The target is a C1q domain-containing protein from Eupercaria.

Target sequence: MFTAVADKGGNLGPFEADTTVVYNKVITNIGNAYDGTSGIFKAPVAGYYYFTFFYHAGANSKSALKLMKSDSCIVEAFEKNPGSADNAGNAAFLQLNENDQVYVRLSPENRIWASGYTTTFSGFLVSGM

Starting minibinder sequence: SSVQERQLKKDLKTAKELLREMKSEKQKREFIRNIERFFRRLYPEEYQHLVDEFIKELEKLLN

All structures are predicted, and every effect comes from a computed comparison of the modelled interfaces, not from measurement.

## Mutant 1: Phe38→Ile

Phe38, in the second helix of the binder, lies against target Met1, Tyr50 and Phe124. As far as predicted binding goes, Phe38→Ile is neutral. The isoleucine keeps target Phe124 and trades Met1 and Tyr50 for Val126, which suggests that a smaller hydrophobic side chain can find comparable packing here. The starting design remains the reference, the best design so far, from which each mutant is made and against which it is judged.

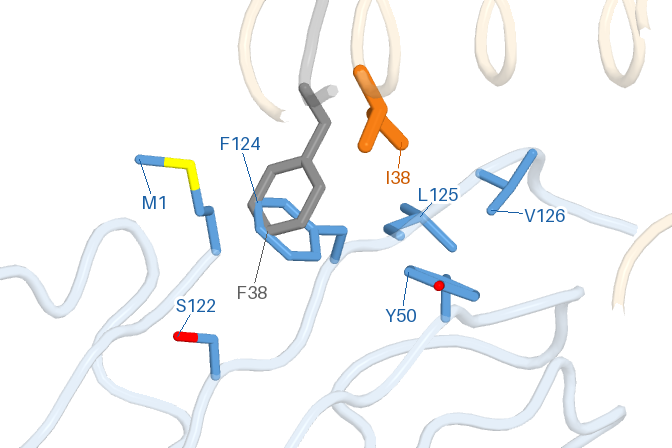
Phe38→Ile, with the old side chain in gray, the new one in orange and target residues, including Met1, Tyr50, Phe124 and Val126, in blue. Each close-up shows one of several predicted models, with close polar atoms joined by dashes; the text goes by what most predictions agree on, which may be fewer bonds.

## Mutant 2: Asn34→Trp

Binder Asn34, also in the second helix, touches target Val126 and hydrogen-bonds to its backbone. Should Asn34→Trp be made, recognition of the target is expected to deteriorate. The mutant cannot be placed reliably, so its contacts are unknown. A bulky indole may be unable to reproduce the backbone bond made by the small amide. Asn34 is retained.

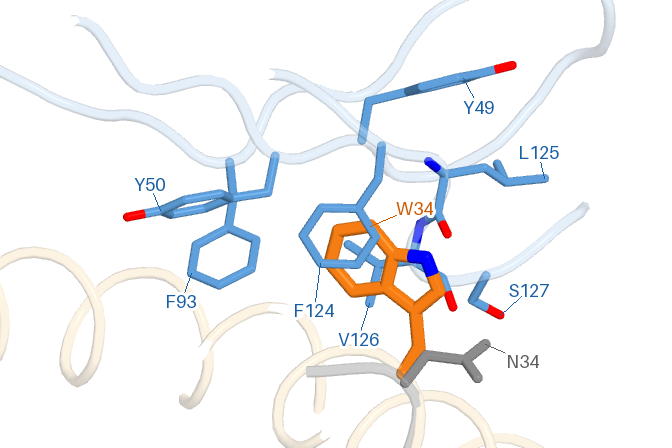
Asn34→Trp, overlaid on the pose of the reference, near target Phe93, Phe124, Val126 and Ser127.

## Mutant 3: Gln7→Ile

In the first helix, binder Gln7 rests on target Phe54, Asn90 and Ala91, with hydrogen bonds to Thr52 and the backbone of Asn90. Under Gln7→Ile, the predicted affinity moves sharply upward. Isoleucine gives up the hydrogen bonds but still meets target Phe54, Asn90 and Ala91. Elsewhere, binder Phe39 reaches target Phe124, and binder Glu30 loses its bond to target Ser127. The largely nonpolar surroundings of position 7 probably suit a hydrocarbon better than an amide, which is costly to remove from water. This mutant becomes the reference.

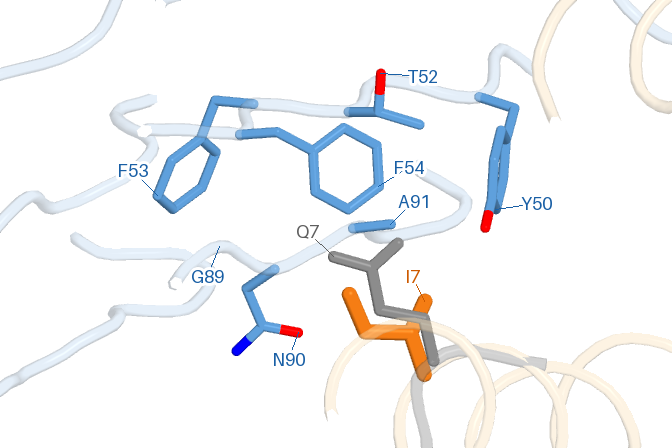
Gln7→Ile among target Thr52, Phe54, Asn90 and Ala91.

## Mutant 4: Ala15→Val

The methyl group of binder Ala15, midway along the first helix, touches target Phe93. Checked in silico, Ala15→Val looks like neither a gain nor a loss. Valine meets the same ring, but binder Leu18 and Phe31 lose contact with it, so the added bulk may simply displace neighboring packing. The mutation is not kept.

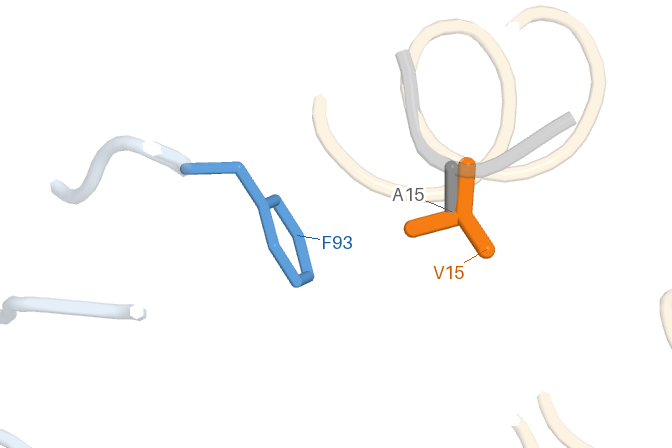
Ala15→Val beside target Phe93.

## Mutant 5: Phe39→Val

Binder Phe39 projects from the second helix onto target Tyr50 and Phe124. If Phe39→Val goes ahead, the reference is predicted to be by far the better binder. Valine still touches these rings, but binder Val3 leaves target Phe54 and binder Lys10 loses its hydrogen bond to target Asn90. A short, branched side chain presumably covers the aromatic surface less fully and lets the binder settle differently. Phe39 stays.

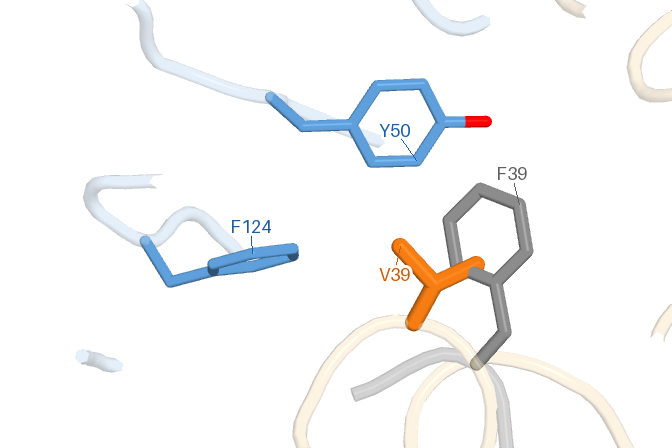
Phe39→Val with target Tyr50 and Phe124.

## Mutant 6: Ile7→Glu

Binder Ile7 sits against target Phe54, Asn90 and Ala91. The computed annotation for Ile7→Glu is strongly affinity-reducing. No dependable binding arrangement emerges from which to read contacts. A likely cause is the cost of burying a carboxylate on a patch that favors a hydrocarbon, and the reference keeps Ile7.

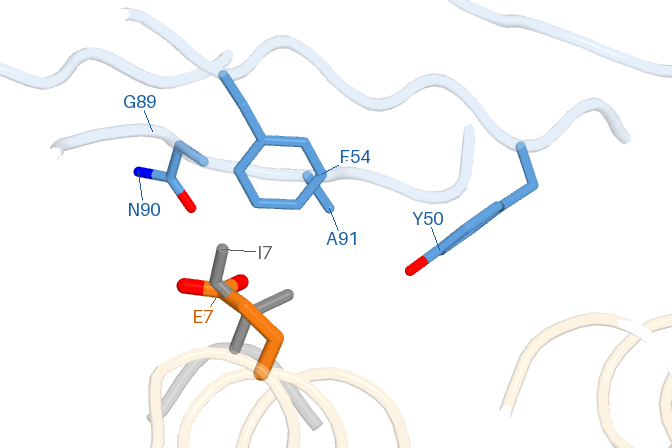
Ile7→Glu with target Tyr50, Phe54, Asn90 and Ala91.

## Mutant 7: Phe39→Ala

Phe39→Ala removes the binder ring that spans target Tyr50 and Phe124. As far as binding the target goes, the mutation is predicted to be highly detrimental, and it is dropped. The position of this mutant on the target is uncertain. Taken with the valine result, the outcome suggests that position 39 needs a large side chain, although size and aromaticity cannot be told apart here.

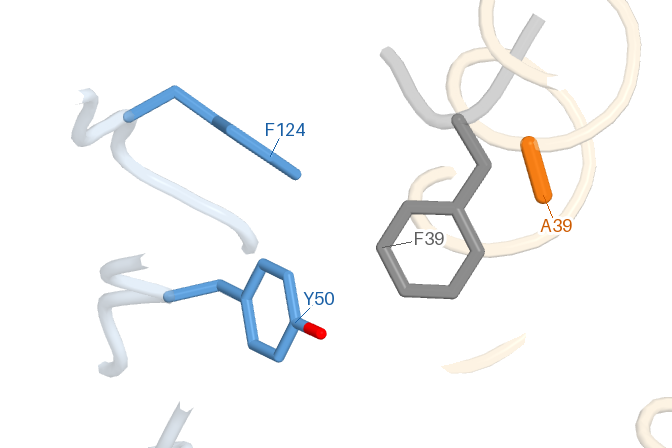
Phe39→Ala beside target Tyr50 and Phe124.

## Mutant 8: Asp11→Glu

Binder Asp11, in the first helix, hydrogen-bonds to target Tyr50 and lies against Tyr50 and Phe93. Should Asp11→Glu be made, modelled recognition of the target continues essentially unaltered. The longer side chain leaves Tyr50, stays against Phe93 and bonds to its backbone. Binder Leu42 now touches target Tyr50 and binder Tyr43 hydrogen-bonds to it, which may compensate. The reference is unchanged.

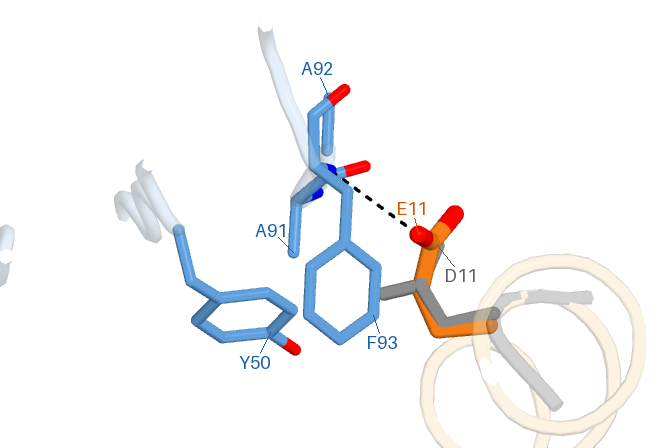
Asp11→Glu among target Tyr50, Ala91, Ala92 and Phe93.

## Mutant 9: Ile35→Leu

From the second helix, binder Ile35 contacts target Phe93 and Val126. Under Ile35→Leu, the computed affinity moves upward. Leucine preserves those contacts and adds target Phe124, while binder Phe31 comes to touch target Ser127. Because the residues are isomers, the gain probably reflects shape, with a branch farther from the backbone fitting this hydrophobic patch better. Leu35 joins Ile7 in the new reference.

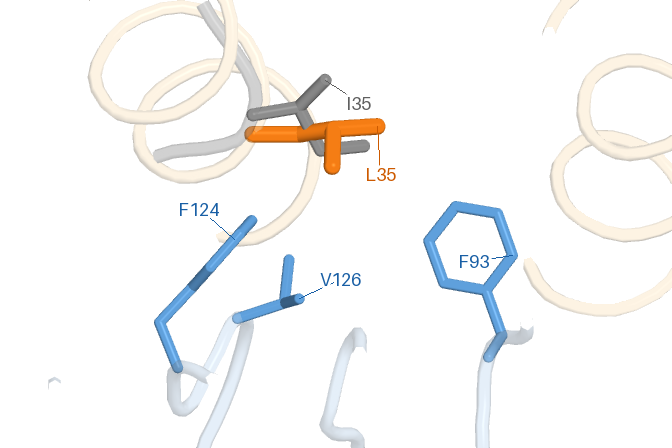
Ile35→Leu with target Phe93, Phe124 and Val126.

## Mutant 10: Thr14→Glu

Binder Thr14, in the first helix, borders target Phe93. Examined in silico, Thr14→Glu looks about even with the reference and is not adopted. Glutamate also touches Phe93, plausibly through its methylene groups while the charge stays in water, which would explain the tolerance for an acid at this position.

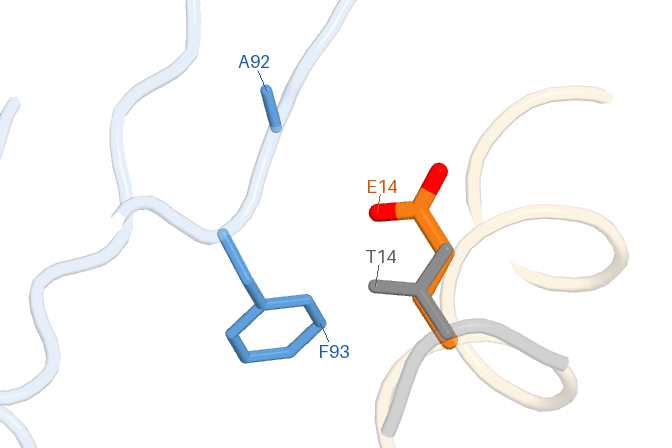
Thr14→Glu near target Ala92 and Phe93.

## Mutant 11: Asp11→Ile

Asp11→Ile replaces the binder's hydrogen-bond partner for target Tyr50, next to target Phe93, with a branched hydrocarbon. If the mutation goes ahead, the reference is expected to remain much the better binder. Isoleucine touches target Tyr50, Ala91 and Phe93 without the hydrogen bond. Toward the start of the helix, binder Val3 loses target Ala88 and Gly89, and binder Ile7 loses target Asn90. Branching close to the backbone may crowd the site and shift that end of the helix. Asp11 is kept.

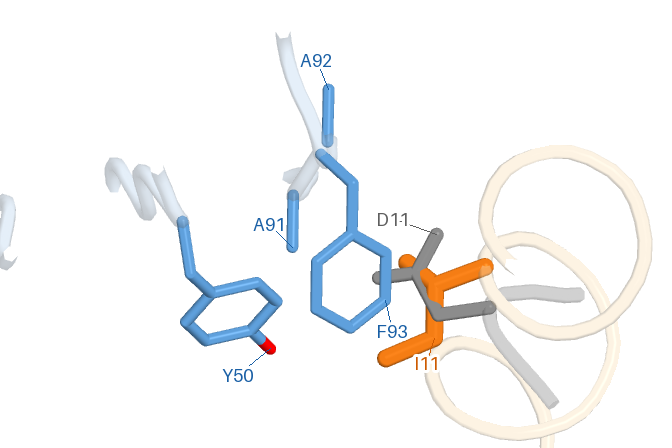
Asp11→Ile with target Tyr50, Ala91, Ala92 and Phe93.

## Mutant 12: Ala15→Leu

Ala15→Leu enlarges the small binder side chain that faces target Phe93. The predictions mark it as strongly affinity-reducing, and it is set aside. The modelled complex is too uncertain to assign contacts. Since valine is tolerated, the space beside the ring seems to admit a modest increase in size but not the longer reach of leucine.

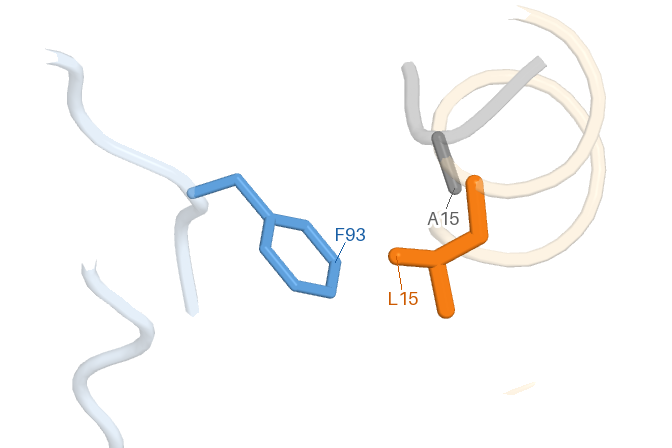
Ala15→Leu next to target Phe93.

## Mutant 13: Asp11→Ala

Asp11→Ala trims away the binder carboxylate that bonds to target Tyr50. As far as modelled binding goes, the mutation is neutral. Alanine touches target Ala91 and Phe93, and binder Arg6 and Thr14 gain hydrogen bonds to the backbones of target Asn87 and Phe93, respectively. The bond from position 11 to Tyr50 thus appears replaceable, pointing to shape as the likelier problem with isoleucine. The reference stands.

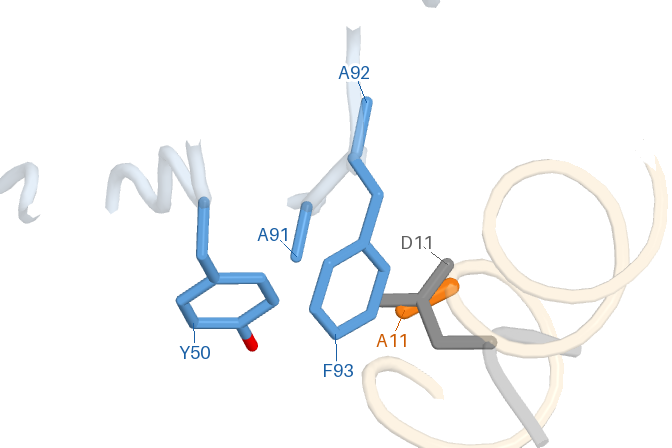
Asp11→Ala near target Tyr50, Ala91, Ala92 and Phe93.

## Mutant 14: Ile7→Ser

Ile7→Ser puts a small polar residue where the binder meets target Phe54, Asn90 and Ala91. Should it be made, recognition of the target is predicted to deteriorate severely. Serine only grazes these residues and probably leaves the patch poorly filled. Glutamine, glutamate and serine all trail isoleucine, consistent with a need for nonpolar bulk, and Ile7 is retained.

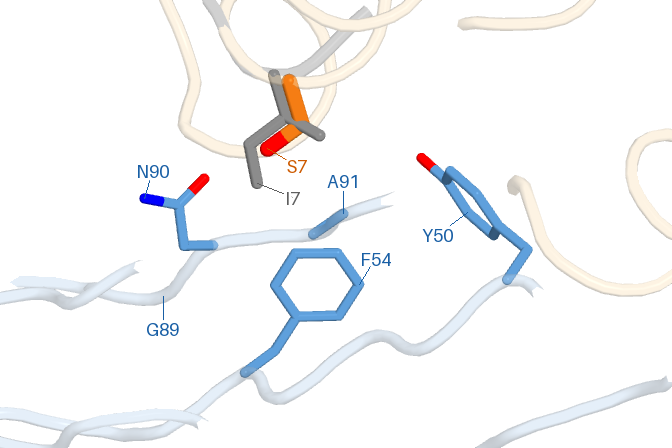
Ile7→Ser among target Phe54, Gly89, Asn90 and Ala91.

## Mutant 15: Lys10→Thr

Binder Lys10 extends from the first helix to hydrogen-bond with target Asn90 and the backbone of Ala91. Under Lys10→Thr, the expected affinity moves downward. Threonine makes no consistent contact with the target, presumably because it is too short, and a new bond from binder Arg6 to the backbone of target Gly89 does not appear to make up the difference. Lys10 stays.

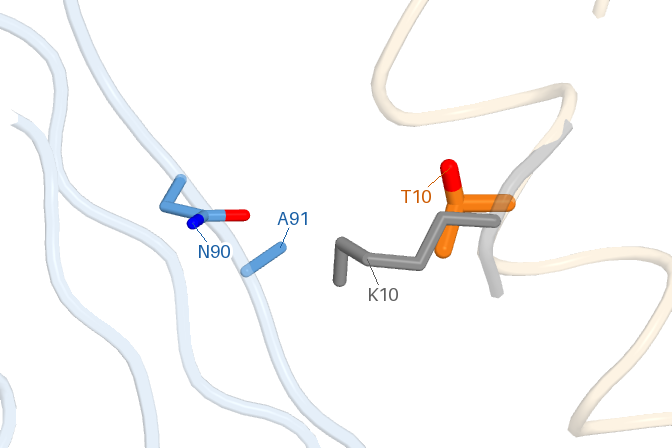
Lys10→Thr with target Asn90 and Ala91.

## Mutant 16: Leu18→Ile

Late in the first helix, binder Leu18 lies against target Tyr48 and Phe93. Checked in silico, Leu18→Ile looks like an upgrade to the binder. Isoleucine has the same partners, so the contacts do not explain the gain, though a subtly better fit against the rings is possible. Ile18 is carried into the reference alongside Ile7 and Leu35.

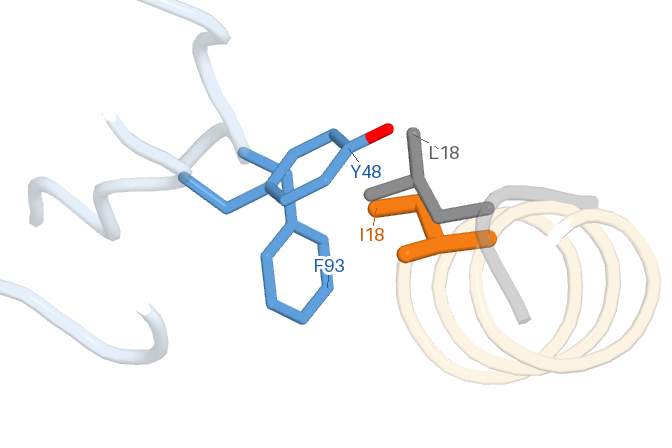
Leu18→Ile beside target Tyr48 and Phe93.

## Mutant 17: Leu35→Ala

Binder Leu35 occupies the patch formed by target Phe93, Phe124 and Val126. If Leu35→Ala goes ahead, the reference is predicted to be the better binder. Alanine loses Phe93 and scarcely reaches Phe124 or Val126. The binder's own Phe54 now contacts target Phe93, but this apparently cannot replace the lost hydrophobic packing. Leu35 is kept.

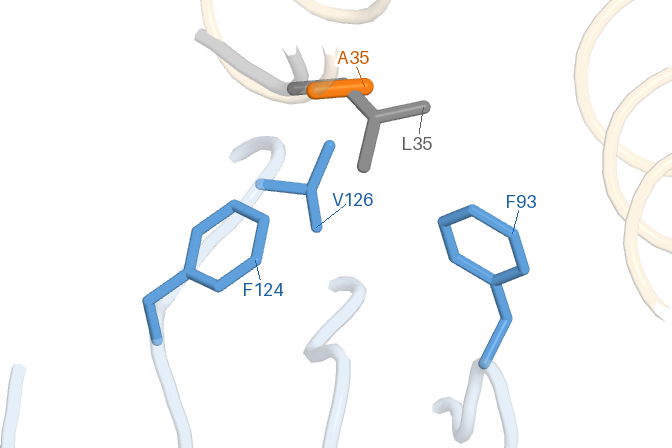
Leu35→Ala near target Phe93, Phe124 and Val126.

## Mutant 18: Leu35→Trp

Leu35→Trp places an indole where the binder's leucine meets target Phe93, Phe124 and Val126. Its computed annotation is strongly affinity-reducing. Tryptophan keeps only Phe93, and binder Phe39 also loses target Phe124. The ring is probably too large for the site and disturbs the seating of the second helix, despite new contacts with target Ser122 and Gly128 from other binder residues. The mutation is not adopted.

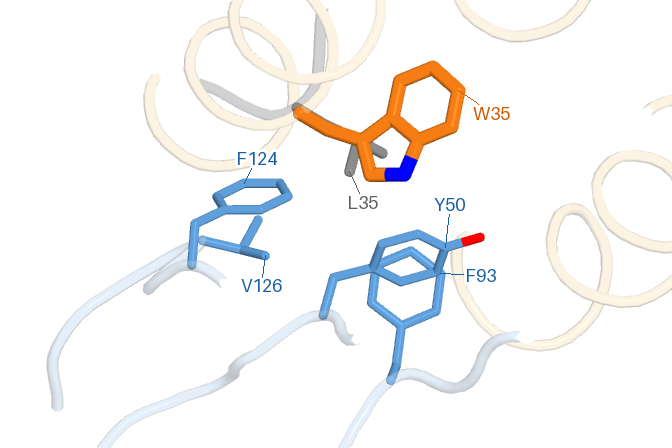
Leu35→Trp with target Tyr50, Phe93, Phe124 and Val126.

## Final design and target preferences

The best design overall is mutant 16, which combines Gln7→Ile, Ile35→Leu and Leu18→Ile. It is predicted to bind far better than the starting design, and its interface is modelled with confidence.

Final sequence: SSVQERILKKDLKTAKEILREMKSEKQKREFIRNLERFFRRLYPEEYQHLVDEFIKELEKLLN

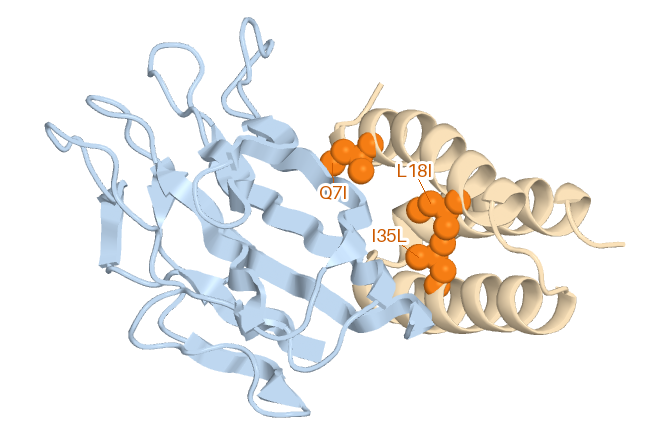
The whole final complex, with the target in pale blue, the binder in pale orange and the side chains that differ from the start as orange spheres.

The predictions favor a binder that lays well-fitted hydrophobic side chains across the target's strands. Binder position 7 gives the largest gain, with isoleucine against target Phe54, Asn90 and Ala91. Of the residues tried, position 35 does best with leucine on target Phe93, Phe124 and Val126, position 18 with isoleucine on target Tyr48 and Phe93, and position 39 with phenylalanine on target Tyr50 and Phe124.

Among polar residues, the predictions favor keeping binder Lys10, which reaches target Asn90 and Ala91, and binder Asn34, which bonds to the backbone of target Val126, although each is compared with only one alternative. There is more latitude at binder position 11 (aspartate, glutamate or alanine), position 14 (threonine or glutamate), position 15 (alanine or valine) and position 38 (phenylalanine or isoleucine).

The predictions disfavor polar or charged residues at binder position 7, and shortening Lys10, Leu35 or Phe39. They also disfavor hydrophobic bulk where room seems limited, as with isoleucine at 11, leucine at 15 and tryptophan at 34 or 35. This target appears to reward hydrophobicity only when the size and branching of the side chain match the site.